Nanobody replacements against a MaoC-like domain-containing protein

The target is a bacterial MaoC-like domain-containing protein: MARLLNESEMQQHIQNMEAGDRFITKSRVITKTDLELYAISTGDTHPMFLSEEQARDAGWKTQLVPGLLTFSIAVGLLIQSGFISDVKAFLGTDKVKFNSPVYPYDTIRVETEVLSKKQTKSGDWICSYKWIVRNQNDVAVAEGENT

The starting nanobody, numbered sequentially along its chain, is: QVQLVESGGGLVQAGGSLRLSCAVSGRIDSDYFIGWFRQAPGKEREFVATILWGGRTTLYADSVKGRFTISRDTAKNMVFLQMNSLKIEDTALYYCAVGDVNVFINRVSDSNIDYWGQGTQVTVSS

Backbone model:
């Protein structure tokens, strides 16, 4: 059933954001199915992502979740949360770092801080924010800045 | 299903310290925040501090940053607000509150809060 937006949901609109605002998403489990769908859809089929044995031989605990999959899921969490809505374009990302390994069945969430908001000559808003992906042990596994 | 009971309020002189406690009954999801809000007479309820239940992420209102510290004890199901260097303008009814994430935790409204406590009065005198 469709429901009307409440005041809080409307306040999360990008036009209402201010520098310094802090946002936290719900958590999501990353599964082997996510990993397999990523590999098929992108062609990024490196054996460390798909073979437990080859990942272990390379010194990892098990198959490694690709950093770009972690980043993509983080963007998905921001979209599903309403942090990113009414977006005309995703302009870029900077300073992306993958600080710690991520494995299947880790749970991640995204924390953001709004860095800036400015209006273009056409009246559109450009928002920059930093983001941190944290796992179930509160470890920052990835971070960066988006525009 | 969740009940919040605040304690530790009282009368204190400016410059003094006070520690508020919030006892949580029931189970709280790791995707919840627990926070302290306050309402002075004739004013709207305002954000003071929050902590993520499933992690250590904290946030403070600018007016209390550096003076107040929020912490949690998940084994005891409690949240604490240590208030130091109290000022007369800190006088208010202080509420413990629980709400879902997927929000700007520094700008939550009453509609984002699933459970409120009844409040504990803090009065700062000169």
């Amino acid at each position: 059933m469709a429901r009307l937006l409440n005041e809080s949901e409307m306040q999360q609109h990008i036009q209402n954001m201010e520098a310094g605002d802090r946002f936290i998403t719900k958590s999501r489990v990353i599964t082997k199915t996510d990993l397999e769908l990523y590999a098929i859809s992108t062609g990024d089929t490196h054996p460390m992502f798909l073979s437990e044995e080859q990942a272990r031989d390379a010194g990892w605990k098990t198959q490694l979740v690709p950093g770009l999959l972690t980043f993509s899921i983080a963007v998905g969490l921001l979209i599903q949360s309403g942090f990113i809505s009414d977006v005309k374009a995703f302009l870029g990302t900077d300073k992306v770092k993958f600080n710690s390994p991520v494995y299947p069945y880790d749970t991640i969430r995204v924390e953001t801080e709004v860095l800036s908001k400015k209006q273009t000559k056409s009246g559109d808003w450009i928002c920059s924010y930093k983001w941190i992906v944290r796992n179930q042990n509160d470890v920052a596994v990835a971070e960066g800045e988006n525009t | 299903q969740v009940q919040l009971v605040e304690s530790g309020g009282g009368l204190v002189q400016a410059g003094g310290s006070l520690r508020l406690s919030c006892a949580v009954s029931g189970r709280i999801d790791s995707d919840y925040f627990i926070g302290w809000f306050r309402q002075a007479p004739g004013k709207e309820r305002e954000f003071v501090a929050t902590i993520l239940w499933g992690g250590r992420t904290t946030l403070y209102a600018d007016s209390v940053k550096g003076r107040f510290t929020i912490s949690r004890d998940t084994a005891k199901n409690m949240v604490f607000l240590q208030m130091n260097s109290l000022k007369i303008e800190d006088t208010a009814l202080y509420y413990c509150a629980v709400g879902d994430v997927n929000v700007f935790i520094n700008r939550v409204s009453d509609s984002n809060i699933d459970y409120w406590g009844q409040g504990t009065q803090v009065t700062v005198s000169s």

All structures and outcomes here are computed predictions, with no experiment behind them.

The first step makes the replacements G54A in CDR2 and V101L in CDR3, and the result is a predicted gain. Ala54, like the glycine, only grazes target Arg109. Leu101 lies against target Ile24, Thr25 and Lys26 as valine does, while binder Leu52 gains packing on Ile24 and binder Asp100 on Lys26. The longer leucine may fill this surface better, though neither replacement is tested alone. This design becomes the template for further edits.

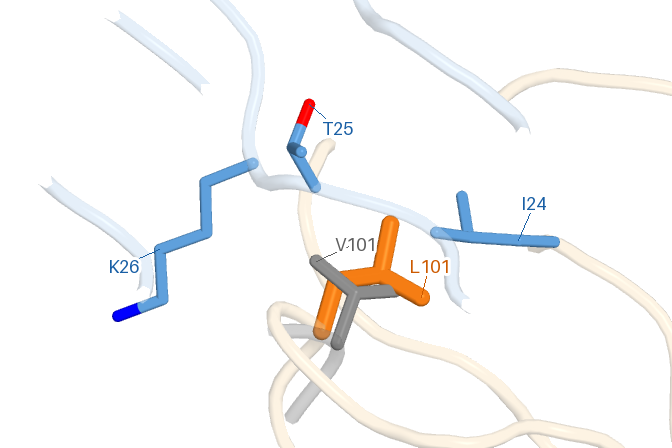
V101L, with the old side chain in gray, the new one in orange and target Ile24, Thr25 and Lys26 in blue. Here and below, any dashes link polar atoms that lie close in one sampled model; only those that persist from model to model count as bonds in the text.

N102T with I105D is predicted to be severely damaging. In the template, both CDR3 residues form backbone-to-backbone hydrogen bonds with a target strand, Asn102 at Ile24 and Ile105 at Arg22. Asn102 also bonds to the backbone of target Lys26, and Ile105 covers Arg22 and Ile24. The variant cannot be placed reliably, but a charged aspartate plausibly suits the nonpolar Ile24 poorly.

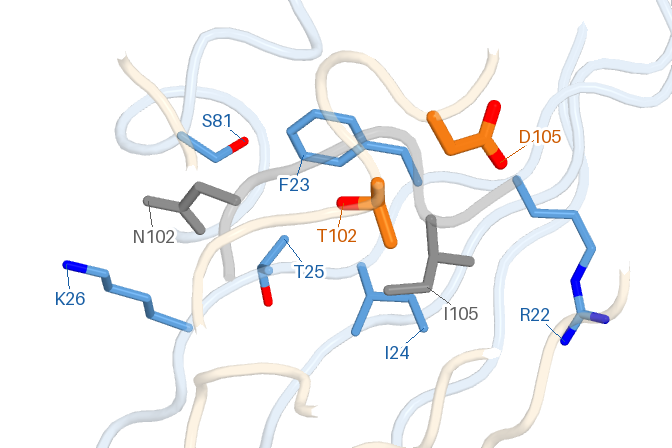
N102T and I105D laid onto the template's pose, near target Arg22 through Lys26 and Ser81.

With G55R and L101S, the modelled interaction gets much weaker. Binder Gly55 sits at the fringe of target Arg109 and Asp138, so an arginine there might meet charge repulsion from Arg109. Serine would also give up most of Leu101's nonpolar surface. Both ideas are inferences, since no dependable pose emerges.

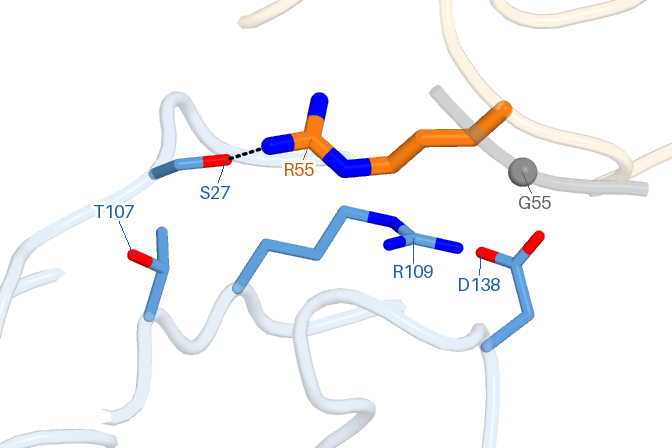
G55R beside target Ser27, Thr107, Arg109 and Asp138.

Pairing L101R with N106D gives a large predicted loss. The template's Asn106 hydrogen-bonds to target Asp21 and to the backbone of Arg22. Aspartate lacks the amide's hydrogen donor and would face a like charge, while arginine at binder position 101 would approach target Lys26. Either mismatch could explain why the variant has no clear placement.

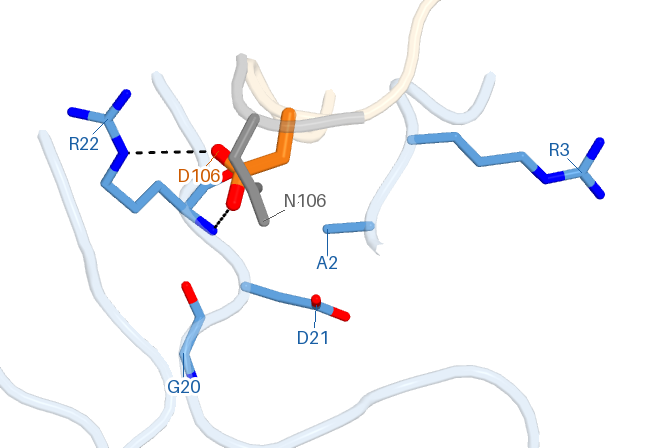
N106D with target Gly20, Asp21 and Arg22.

The next step, D31R in CDR1 with L52P in CDR2, is predicted to be highly damaging. Binder Asp31 rests on target Lys26 and Ser27 and hydrogen-bonds to the serine, while binder Leu52 touches target Ile24 and Arg109. The new contacts are uncertain, but arginine reverses the charge beside Lys26 and proline may distort the start of CDR2.

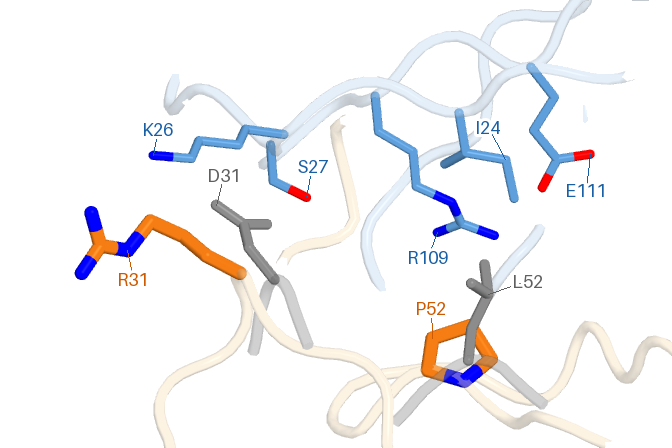
D31R and L52P near target Ile24, Lys26, Ser27 and Arg109.

L101V together with N102G brings a predicted loss. Val101 reaches the same target residues as leucine. Gly102 keeps the backbone bond to target Ile24 but loses asparagine's packing on Thr25, Lys26 and Ser81 and its bond to the Lys26 backbone. Binder Val103 also loses its bond to Ile24, and binder Asp100 its packing on Lys26. This suggests that the Asn102 side chain helps seat the loop, although the return to valine may contribute.

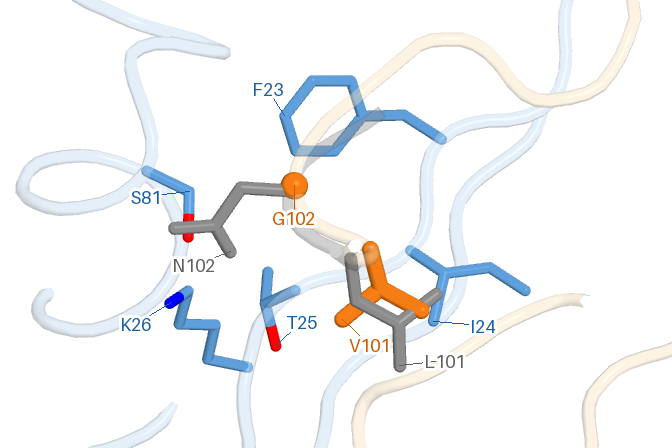
N102G and L101V against target Ile24, Thr25, Lys26 and Ser81.

When N102D is combined with V103F, the modelled interaction weakens sharply. Aspartate has nearly the shape of Asn102, but its side chain cannot donate a hydrogen bond to the backbone of target Lys26. Binder Val103 holds target Ile24 through its backbone, and a bulky ring might disturb that pairing. The variant's pose is too uncertain to tell these effects apart.

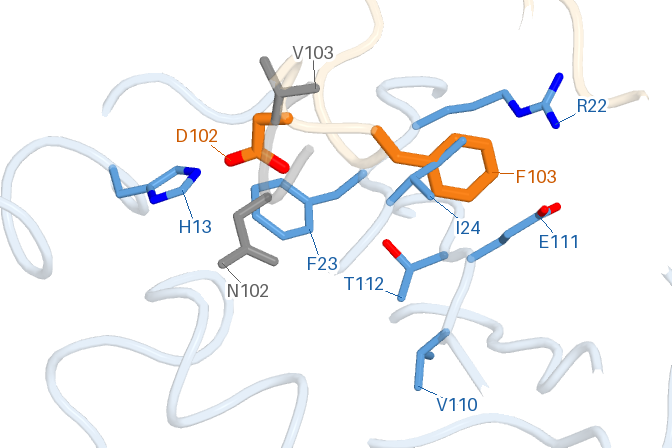
N102D and V103F overlaid on the template's pose, with target Arg22, Phe23 and Ile24.

L59M and F104Y are jointly predicted to be advantageous. Met59 only brushes target Arg22, where leucine packs against it. Tyr104 keeps phenylalanine's contacts with target Asp21, Phe23 and Phe83 and drops those with His13 and Met17. A ring with a hydroxyl may suit this partly aromatic, partly polar patch, but the reduced contacts do not explain the gain. Both replacements enter the template.

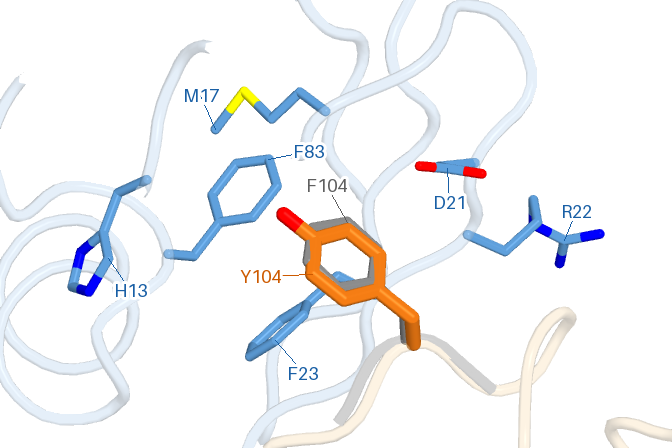
F104Y among target His13, Met17, Asp21, Phe23 and Phe83.

L101W with Y104F produces a large predicted loss, and no reliable pose. Phenylalanine at binder position 104 is already accommodated in earlier templates, so suspicion falls mainly on tryptophan. It may be too bulky for leucine's place over target Ile24, Thr25 and Lys26.

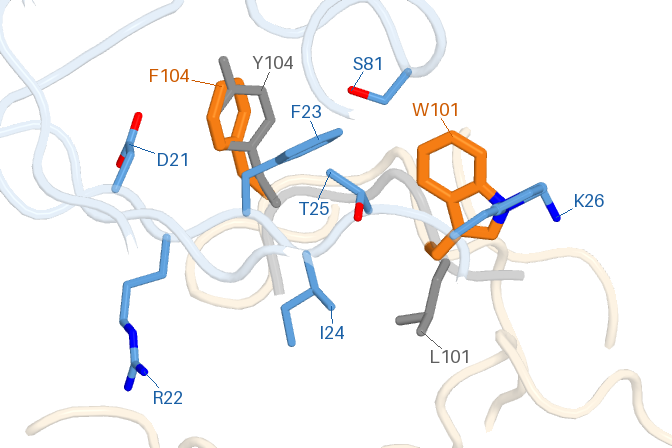
Y104F and L101W along target Asp21 through Lys26.

After S30H and D100I, the modelled interaction gets weaker. His30 stays peripheral like the serine, skimming target Ser27 and now Gln136. Ile100 still leans on target Lys26 but cannot form aspartate's salt bridge. Farther away, binder Thr57 loses its packing on target Ile24 and its hydrogen bond to Glu111, so the cost may come from a shift at CDR2 as well as from the missing charge.

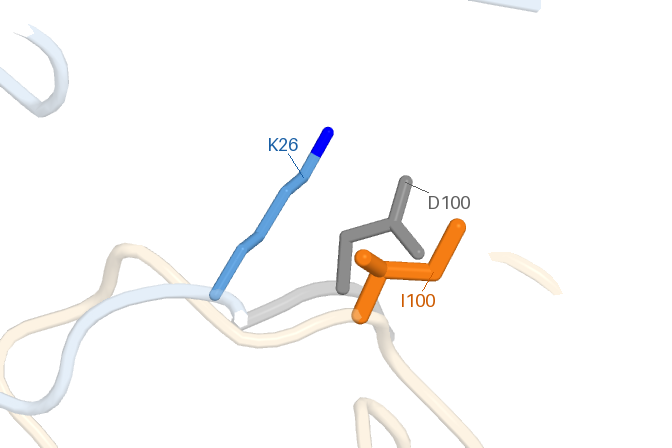
D100I next to target Lys26.

The replacements L52Y and Y104D are predicted to be very damaging. Aspartate removes the ring that meets target Phe23 and Phe83 and brings a negative charge toward Asp21. Tyrosine may meanwhile crowd the spot where binder Leu52 meets target Ile24. The variant has no settled pose in which to check either idea.

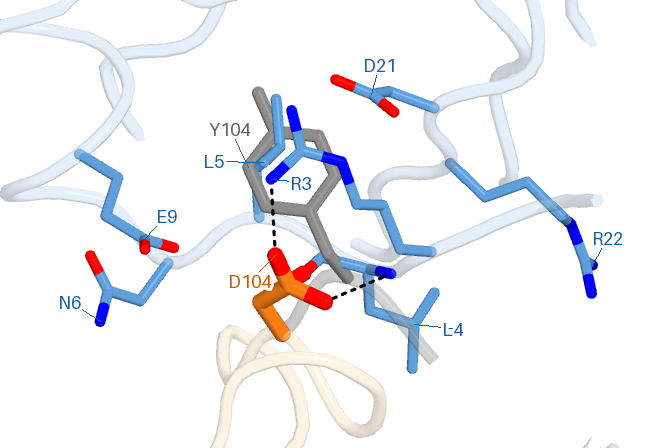
Y104D with target Arg3, Leu4, Leu5, Asp21 and Arg22.

For T57R plus V103I, the predicted loss is large. The small Thr57 of the template both touches target Ile24 and hydrogen-bonds to Glu111. Arginine could in principle pair with that glutamate, but it may be too long, and isoleucine could upset binder Val103's backbone bond to Ile24. The variant's own contacts remain unresolved.

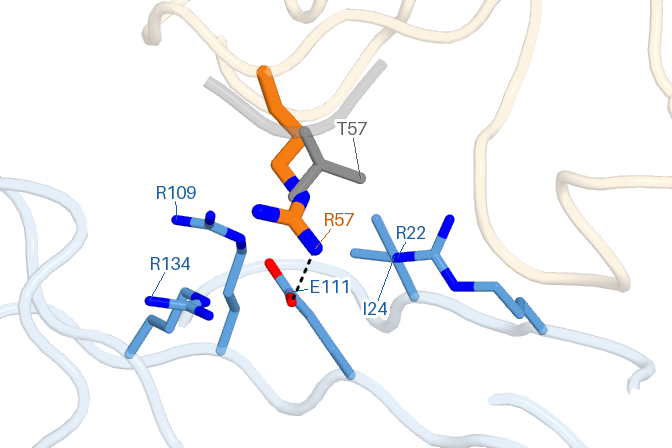
T57R near target Arg22, Ile24, Arg109 and Glu111.

L52F with R107E makes the modelled interaction far weaker, leaving no trustworthy pose. Binder Arg107 forms a salt bridge with target Asp21 and a hydrogen bond to the backbone of Asn16. Glutamate would be expected to lose both and repel Asp21. A ring at binder position 52, next to target Ile24, may add to the cost.

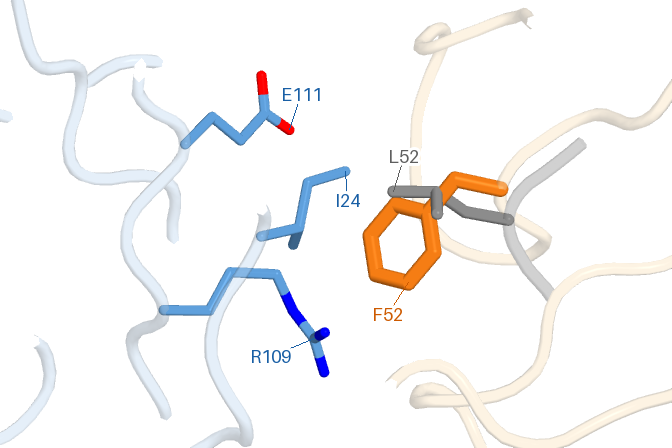
L52F beside target Ile24, Arg109 and Glu111.

A step combining Y104H and N106T is predicted to be strongly damaging. Histidine offers target Phe23 and Phe83 a smaller, more polar ring, and threonine may be too short to reproduce binder Asn106's bonds to target Asp21 and Arg22. With the variant's placement in doubt, neither cause is established.

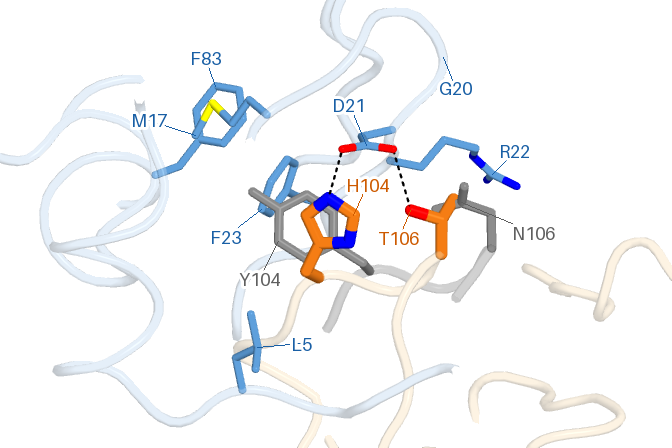
Y104H and N106T near target Asp21, Arg22, Phe23 and Phe83.

Y104L and I105L lead to a large predicted loss. Leu104 retains target Asp21 and Phe23 but trades Phe83 for Gln12 and Met17. Leu105 keeps the backbone bond to target Arg22 and the contact with Ile24, yet no longer packs against Arg22, and binder Arg107 stops packing against Asp21. Nonpolar character alone seems insufficient here, and side-chain shape probably matters.

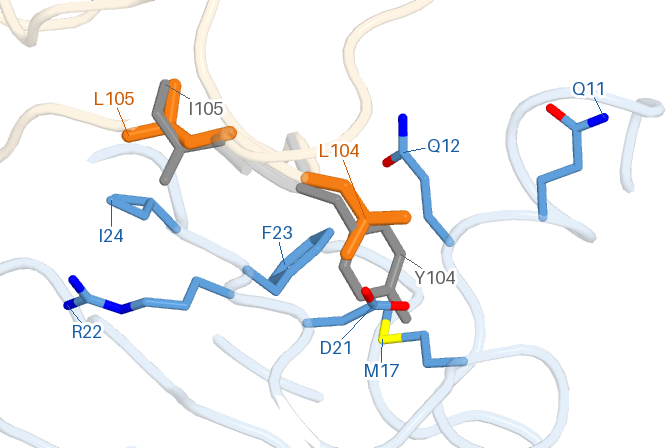
Y104L and I105L with target Gln12, Met17 and Asp21 through Ile24.

With R107K and D114N, the modelled interaction gets stronger. Lys107 preserves arginine's packing and salt bridge with target Asp21 and its bond to the Asn16 backbone. Binder position 114 has no lasting target contact before or after, and binder Asp100 loses its salt bridge to target Lys26. Keeping the positive charge likely makes lysine acceptable, but the contacts do not account for the gain. Both replacements are kept.

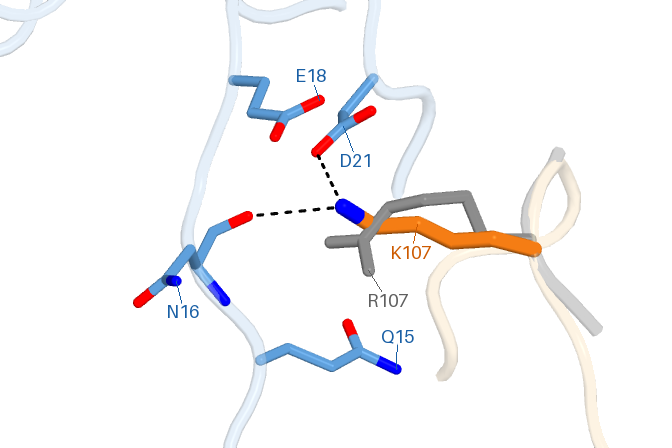
R107K beside target Gln15, Asn16, Glu18 and Asp21.

The best design overall carries G54A, L59M, V101L, F104Y, R107K and D114N. It shows a large predicted gain over the starting nanobody, with moderate confidence in the modelled interface.

Its sequence is: QVQLVESGGGLVQAGGSLRLSCAVSGRIDSDYFIGWFRQAPGKEREFVATILWAGRTTMYADSVKGRFTISRDTAKNMVFLQMNSLKIEDTALYYCAVGDLNVYINKVSDSNINYWGQGTQVTVSS

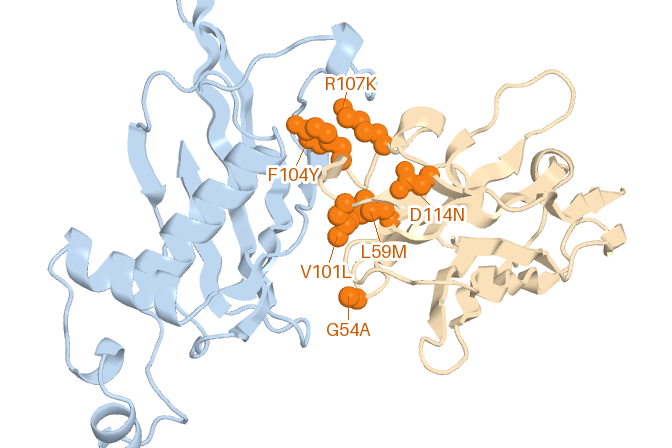
The whole final complex, with the target in pale blue, the binder in pale orange and side chains that differ from the start as orange spheres.

The predictions favor a binder whose CDR3 runs along the target strand, with Asn102, Val103 and Ile105 pairing through their backbones with target Ile24 and Arg22. Because every step changes two residues, the preferences at single positions are inferred. In CDR3 they point to a medium nonpolar side chain such as leucine at 101, asparagines at 102 and 106 for hydrogen bonding, and isoleucine at 105. Position 104 suits tyrosine or phenylalanine against target Phe23 and Phe83, and 107 suits lysine or arginine facing target Asp21. Binder Asp100 stays against target Lys26, though its salt bridge appears dispensable.

Outside CDR3, the predictions favor keeping binder Asp31 bonded to target Ser27, the binder's Leu52 and Thr57 on target Ile24, and Thr57 bonded to target Glu111. In the final model, the backbone of binder Arg56 also bonds to target Asp138, and binder Met59 rests on target Arg22. The changes to avoid, as modelled, are acidic residues at binder positions 102 and 104 through 107, arginine at 31, 55, 57 or 101, rings at 52, 101 or 103, and trimming 101 or 102 to a very small side chain.